The target is a CsgH-like domain-containing protein from the Sinorhizobium/Ensifer group.

Target sequence: MISLDAVAYAPIECVIEHSRTNSLTSLVATLHSDWTERGTYHFKVTTGSSTNVQAGAFASEQAGRQELSTILVSTAPDVWAARLSVYRADGTLLCESSVP

Starting minibinder sequence: NRVRIRLSHDPEEDRAAIEVEFKDGSVTTVTGGPDDALDQFLLLLQVEPGAIVDIEADPQPVSKAAEPRIRAALRRNYGIN

In silico complex, binder last:
């Protein structure tokens, strides 16, 4: 019998994907959902002396992985931090993620 | 496509803000010390070819000085005047 916790844990997930090439780090805010969803997102990256925020609406066309936005930073790898929050249209928090 | 860029500077705190609003209502905001905010913003700047870019700077000297640097980057990277 499948646990209710396991089923609830899988349906919607926020992931901050990151990779570094040369001196640039690419941070991609993504949403993984088992169904179509609509709402808003808030993607914040701090680099010590600056704060970068991307916020806006999204509407998924299909279930699966969806890229919400991308932030590039040129700082050393250990000085940035990122937070992604995704909300349904009614304001309910769908998911949240941080790196580190 | 229409993009609005707002530049502001708080001289008391010495913090700049660069806000970009796209036609679909999405917003990107960079804040920090003036040089750092501008450098980070220029890394983030992504506009479609042919975009119409309106830049609105508050009257602070730092904000007015940043506008031509942003326009130069738009011209260099995207061919936007």
């Amino acid at each position: 019998m499948i646990s209710l916790d396991a089923v609830a844990y899988a349906p919607i997930e926020c992931v901050i994907e990151h990779s570094r090439t040369n001196s640039l780090t690419s941070l991609v805010a993504t949403l993984h959902s088992d169904w179509t969803e609509r709402g808003t997102y808030h993607f914040k990256v701090t680099t010590g002396s600056s704060t970068n925020v991307q916020a806006g609406a999204f509407a998924s066309e299909q279930a699966g992985r969806q890229e919400l936005s991308t932030i590039l930073v040129s700082t050393a790898p250990d000085v940035w931090a990122a937070r992604l929050s995704v909300y349904r249209a009614d304001g309910t928090l769908l998911c949240e993620s941080s790196v580190p | 496509n229409r993009v609005r860029i707002r530049l502001s500077h708080d001289p008391e705190e010495d913090r700049a803000a660069i806000e970009v609003e796209f036609k679909d209502g999405s917003v990107t905001t960079v804040t920090g010390g003036p040089d750092d905010a501008l450098d980070q913003f220029l890394l983030l700047l992504q506009v479609e070819p042919g975009a119409i870019v309106d830049i609105e700077a508050d009257p602070q000297p730092v904000s007015k000085a940043a506008e031509p640097r942003i326009r130069a980057a738009l011209r260099r990277n995207y061919g936007i005047n």

Nothing was measured in the lab: all structures and effects on binding are a model's predictions.

## D36F

Replacing the binder's Asp36 with phenylalanine, D36F, was predicted to diminish binding relative to the starting design. Asp36, on the first helix, had formed a hydrogen bond with the target's Ser49. A phenyl ring cannot supply that bond, although the variant's placement was too uncertain to say what the ring did instead.

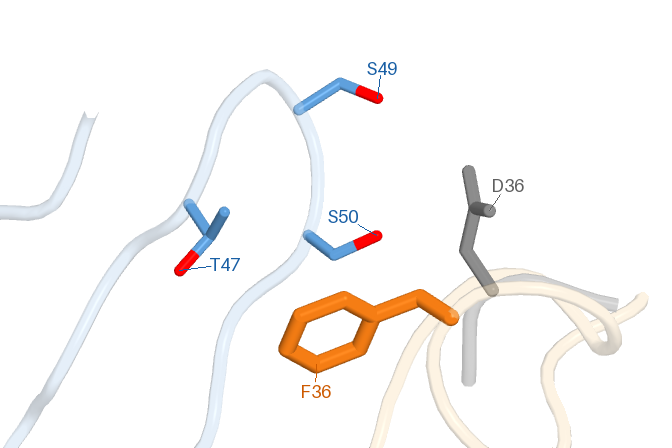
D36F beside the target's Thr47, Ser49 and Ser50, with the old side chain in gray, the new one in orange and target residues in blue. Only one of the repeated predictions is pictured each time, with dashes for its possible hydrogen bonds; only those that persist from model to model count as bonds in the text.

## Q40F

One turn along the same helix, Q40F had a negative predicted effect. The binder's Gln40 had rested against the target's Asn52 and Val73 while hydrogen bonding to the backbone of Leu72. No reliable arrangement emerged for the variant, but removing an amide that satisfied the target's backbone is a plausible cost.

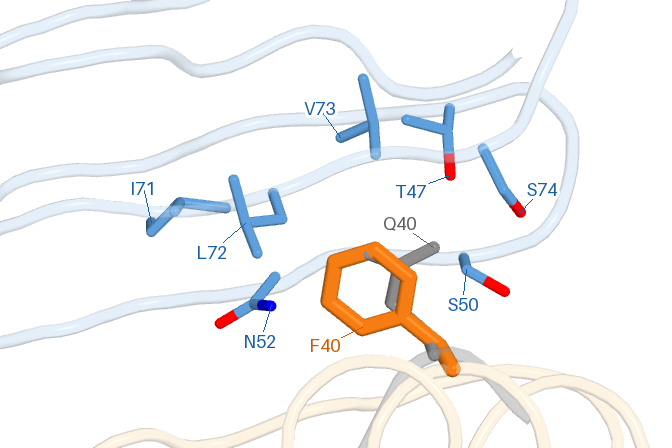
Q40F among target residues including Asn52, Leu72 and Val73.

## T31N

T31N, on the binder's third strand, was expected to hurt binding. Thr31 had paired with the target's Thr51, backbone to backbone, and the variant could not be positioned with confidence. Asparagine has the same backbone groups, so the difference may lie in conformation: threonine branches at its beta carbon and favors an extended strand more than asparagine does.

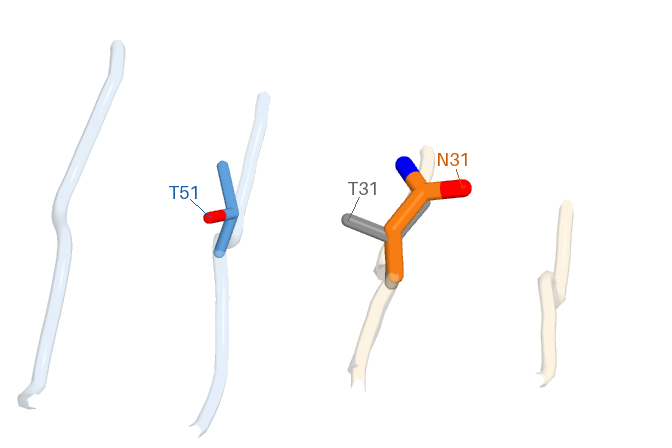
T31N laid onto the earlier design's pose, next to the target's Thr51.

## V27T

Earlier in that strand, V27T was predicted to boost binding and became the best design so far. Both valine and threonine made a backbone hydrogen bond with the target's Ala55, while elsewhere the binder's Leu43 lost contact with the target's Ser74. These contacts do not explain the gain. Threonine keeps valine's branched shape, and its hydroxyl may simply be more comfortable near water.

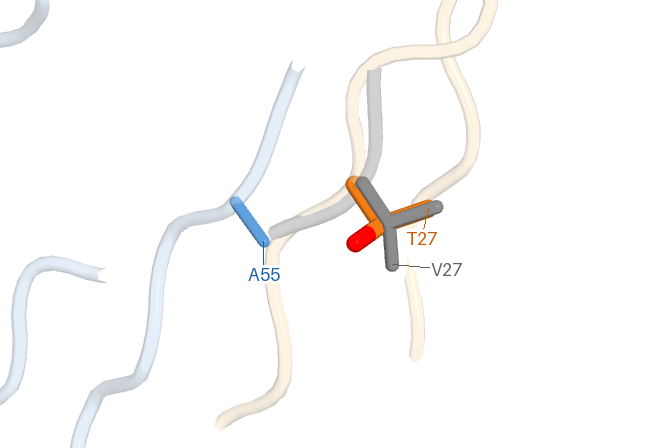
V27T alongside the target's Ala55.

## G33K

Adding G33K, in the loop after the third strand, had a positive predicted effect, making V27T+G33K the best design so far. Lysine only grazed the target's Ser49, just as glycine had, so no new contact accounted for the result. One possibility is that replacing a flexible glycine steadied the loop, and the added charge may also have mattered.

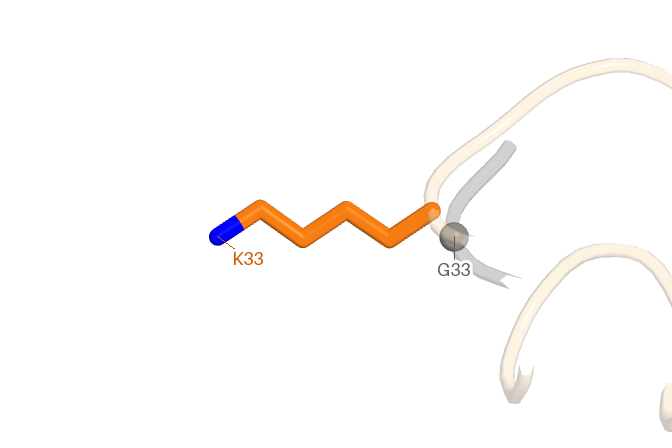
G33K, with no target residue near enough to be drawn.

## D36L

Back on the helix, D36L was expected to hurt binding badly. In the best design so far, Asp36 lay against the target's Ser49, and leucine did the same. The binder's Gln40 picked up contacts with the target's Asn52 and Val73, while the binder's Val30 lost its contact with Asn52. Leucine roughly resembles aspartate in shape, which suggests that filling the space was not enough.

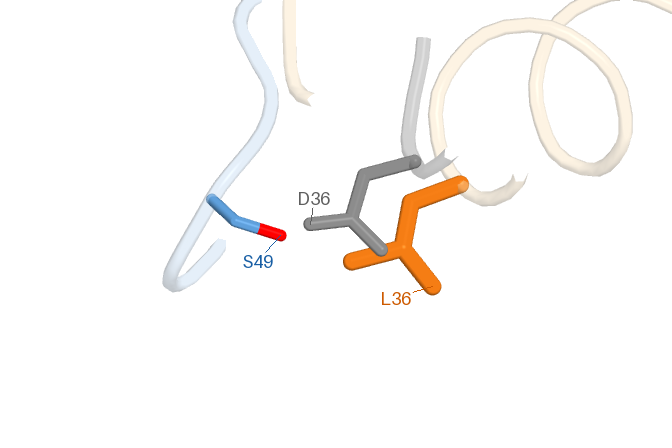
D36L next to the target's Ser49.

## K33I

The predicted effect of the loop replacement K33I was strongly negative. Lys33 had made only glancing contact with the target's Ser49, and the isoleucine variant had no dependable bound structure, so the contacts offer little explanation. A greasy, beta-branched residue may suit this loop less well than a long, charged one.

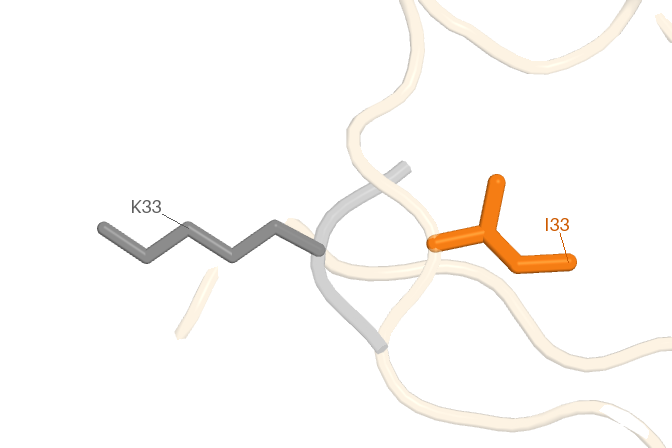
K33I, with no target residue within drawing distance.

## T31W

T31W put tryptophan on the third strand and was predicted to diminish binding sharply. The backbone hydrogen bond to the target's Thr51 survived, and the new ring even leaned on that residue. Extra contact evidently did not guarantee a better design. As with asparagine, the loss of threonine's compact, branched shape may have been the problem.

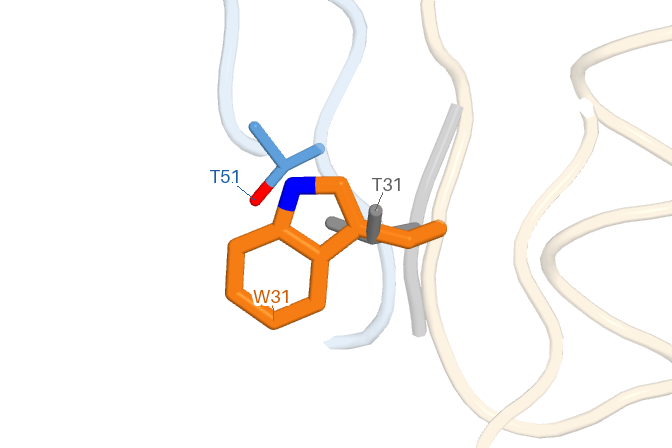
T31W beside the target's Thr51.

## D36S

Shortening the helix residue Asp36 to serine, D36S, had a large negative predicted effect. Serine hydrogen bonded to the target's Ser49, where aspartate had nestled, and the binder's Lys33 gained a backbone bond to the same residue. Those apparently favorable contacts leave the result unexplained. Since phenylalanine, leucine and serine all fared worse, aspartate's negative charge may be what counted.

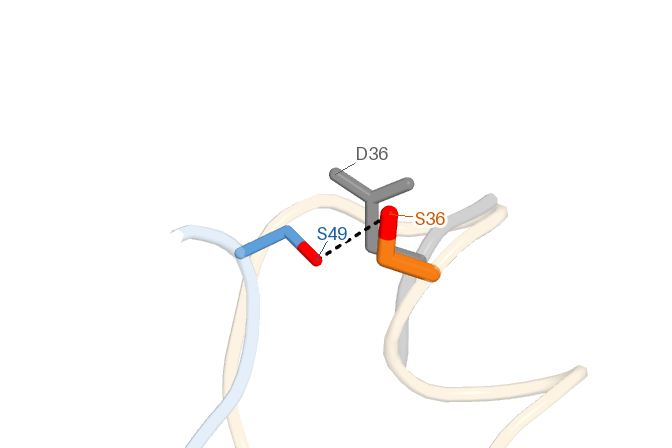
D36S with the target's Ser49.

## L43T

Further along the helix, L43T was expected to hurt binding considerably. Leu43 had fitted against a hydrophobic patch formed by the target's Leu24, Leu72 and Val73, whereas threonine merely brushed Leu24 and Ser74. The shorter, more polar side chain probably left too much of that patch uncovered.

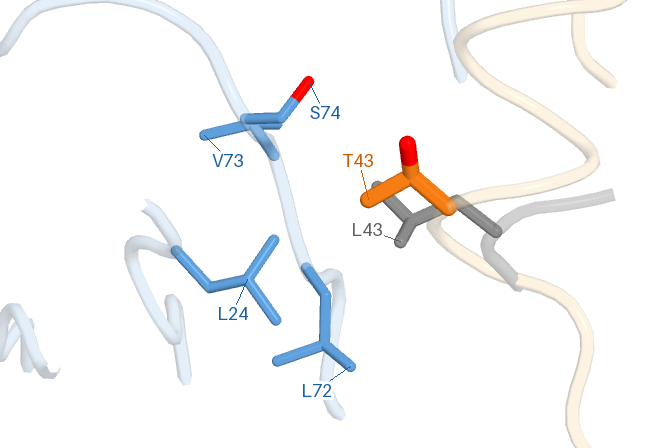
L43T facing the target's Leu24, Leu72, Val73 and Ser74.

## L43F

An aromatic ring at the same position, L43F, was predicted to diminish binding greatly. Leucine's contacts with the target's Leu24, Leu72 and Val73 gave way to a complex too uncertain to interpret. Phenylalanine is amply hydrophobic, so the patch seems to select for size and shape as well.

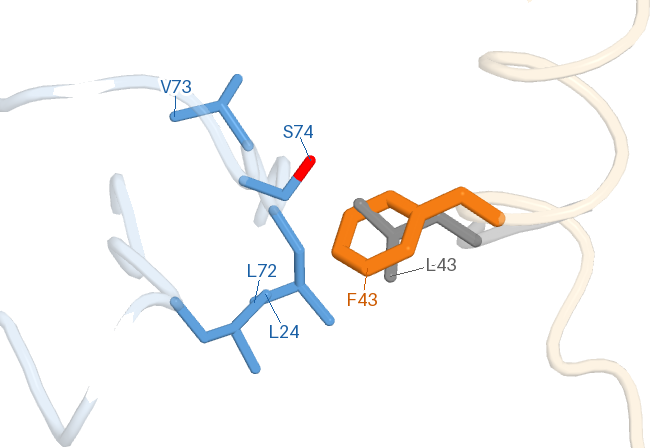
L43F near the target's Leu24, Leu72, Val73 and Ser74.

## Q40S

For the helix replacement Q40S, the predicted effect was strongly negative. Glutamine's hydrogen bond to the backbone of the target's Leu72 was exchanged for one from serine to the target's Asn52, and the binder's Leu43 gained contact with the target's Ser74. Together with Q40F, this suggests that the position needs both polarity and reach.

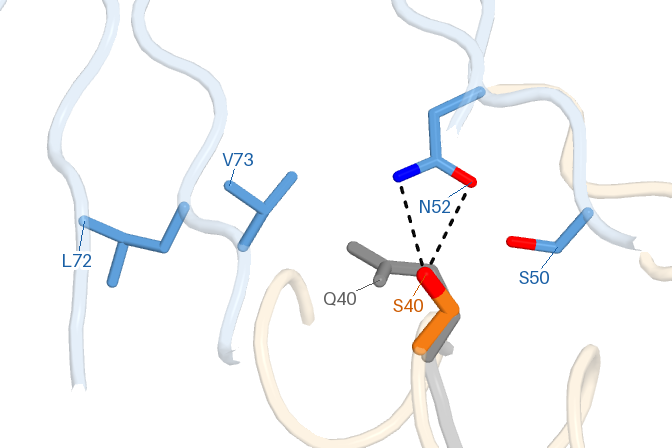
Q40S among the target's Ser50, Asn52, Leu72 and Val73.

## S26M

S26M, early in the third strand, was expected to hurt binding. Serine had skimmed the target's Ala55 and Gly56, and methionine extended that faint contact to Tyr41 and Ser69. The binder's Val47 also settled against the target's Thr70 and Leu72. The contacts give no clear reason for the decline, though methionine may have added hydrophobic surface without finding anywhere to bury it.

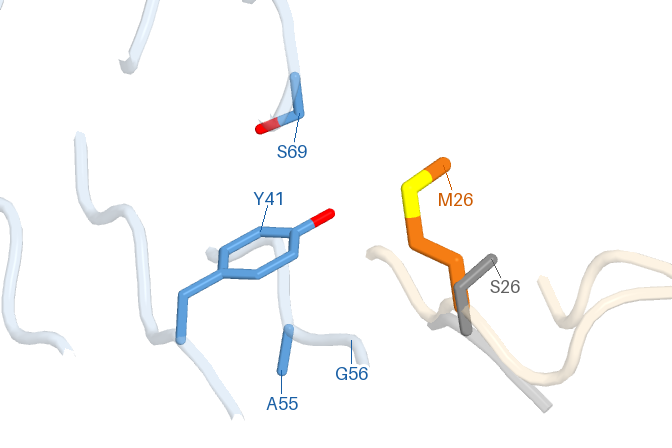
S26M with the target's Tyr41, Ala55, Gly56 and Ser69.

## L43N

Placing an amide on the helix with L43N was predicted to diminish binding steeply. The variant could not be reliably placed on the target, where leucine had covered Leu24, Leu72 and Val73. Asparagine is a poor partner for nonpolar surface, and all three replacements here point to a preference for a medium-sized aliphatic side chain.

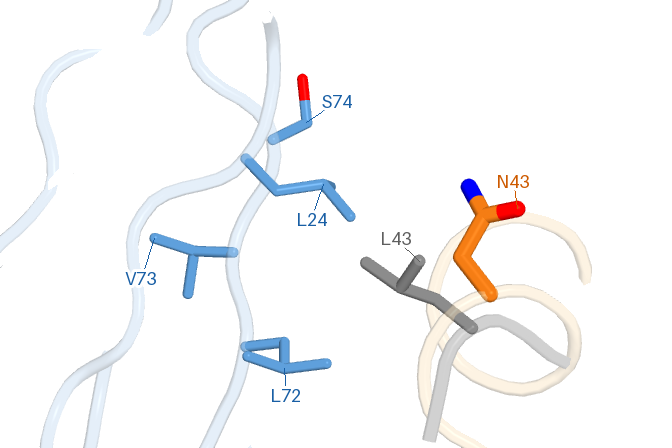
L43N opposite the target's Leu24, Leu72, Val73 and Ser74.

## L44N

The same replacement one residue along, L44N, was predicted to boost binding greatly and was carried into the best design so far. Leu44 had lain against the target's Asn52, Ile71 and Leu72. Asparagine stayed in contact with Leu72 and hydrogen bonded to its backbone, while the binder's Lys33 gained a backbone bond with the target's Ser49.

Exposed backbone groups are polar even when the residue is a leucine, and satisfying one was probably worth more than the lost packing. Neighbors on a helix point about 100 degrees apart, so positions 43 and 44 can call for quite different chemistry.

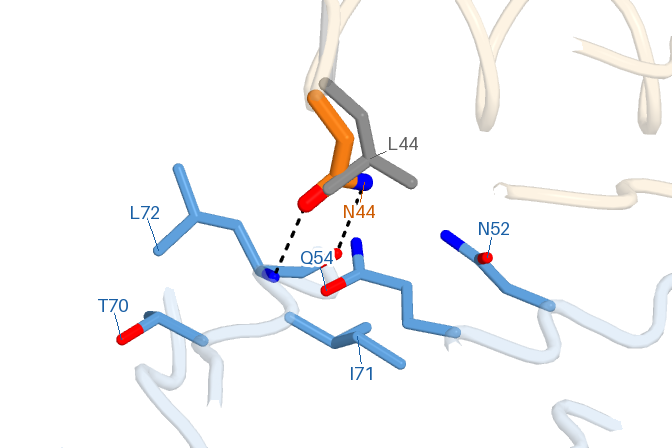
L44N among the target's Asn52, Gln54, Thr70, Ile71 and Leu72.

## P59A

P59A, in a binder loop, was predicted to leave binding essentially unchanged and was not kept. Neither proline nor alanine made lasting contact with the target, consistent with a position outside the interface.

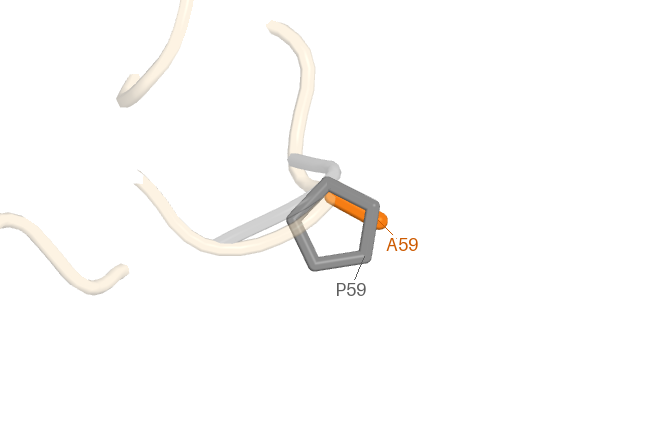
P59A, with no target residue close enough to show.

## G32Q

At the end of the third strand, G32Q was expected to hurt binding severely. Gly32 had lightly touched the target's Ser49 and Ser50, and the variant yielded no trustworthy bound arrangement. There may be little room for a side chain here, or the backbone may need angles that glycine adopts most easily.

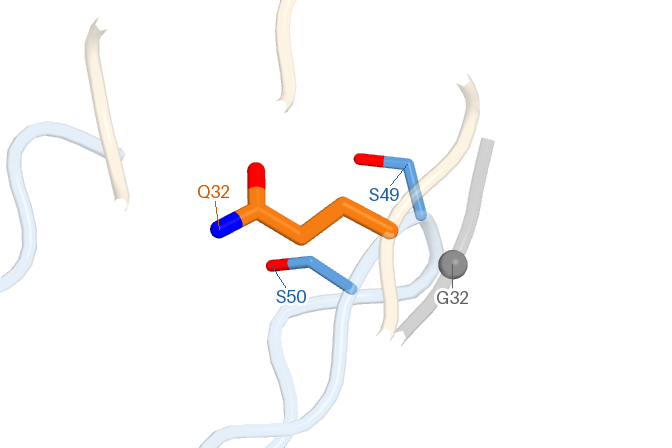
G32Q laid onto the earlier design's pose, beside the target's Ser49 and Ser50.

## N44W

Swapping the helix's Asn44 for tryptophan, N44W, had a large negative predicted effect. The position lost both its hydrogen bond and its packing with the target's Leu72, and the ring made only marginal contact with Asn52, Gln54 and Thr70. The binder's Val47 came into contact with the target's Leu72, apparently without making up the difference. This supports the idea that a small hydrogen-bonding side chain suits the site better than hydrophobic bulk.

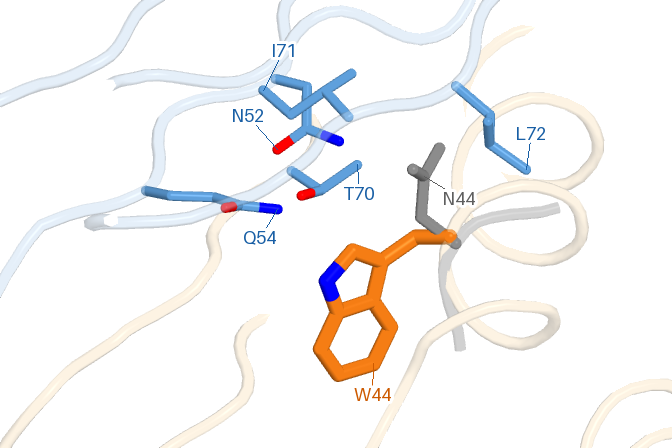
N44W near the target's Asn52, Gln54, Thr70, Ile71 and Leu72.

## What the target wants from a binder

The best design overall was V27T+G33K+L44N. It was predicted to bind far better than the starting design, and its interface was modelled with confidence.

Final sequence: NRVRIRLSHDPEEDRAAIEVEFKDGSTTTVTGKPDDALDQFLLNLQVEPGAIVDIEADPQPVSKAAEPRIRAALRRNYGIN

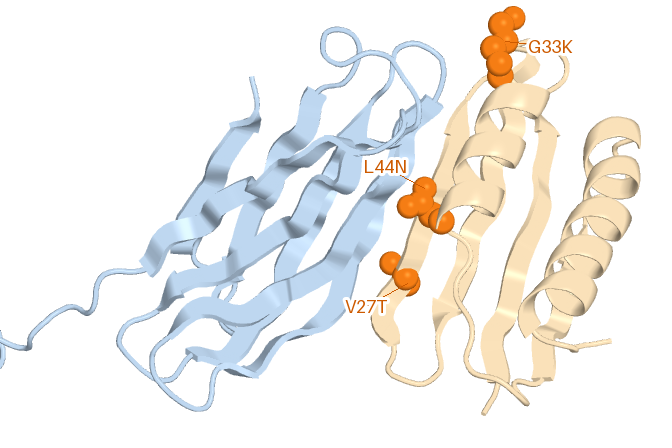
The final complex, with the target in pale blue, the binder in pale orange and the side chains changed by V27T+G33K+L44N as orange spheres.

The predictions favor a binder that lays a strand alongside the target's own. The binder's Thr27, Thr29 and Thr31 made backbone hydrogen bonds with the target's Ala55, Val53 and Thr51, respectively, and between them its Thr28 and Val30 rested on the target's Gln54 and Asn52. Compact, beta-branched residues appear to suit this stretch, with threonine preferred at 27 and 31. Around the target's Ser49, the favored binder residues are glycine at 32, lysine at 33 and aspartate at 36.

On the helix, the predictions favor leucine at 43 to cover the target's Leu24, Leu72 and Val73, with glutamine at 40 and asparagine at 44 offering amides to the backbone of Leu72. They argue against aromatic bulk at binder positions 31, 36, 40, 43 and 44, greasy residues at 26, 33, 36 and 44, and polar ones at 43. Asparagine at 31, glutamine at 32 and serine at 36 or 40 are also expected to hurt, even where the replacement forms a hydrogen bond of its own.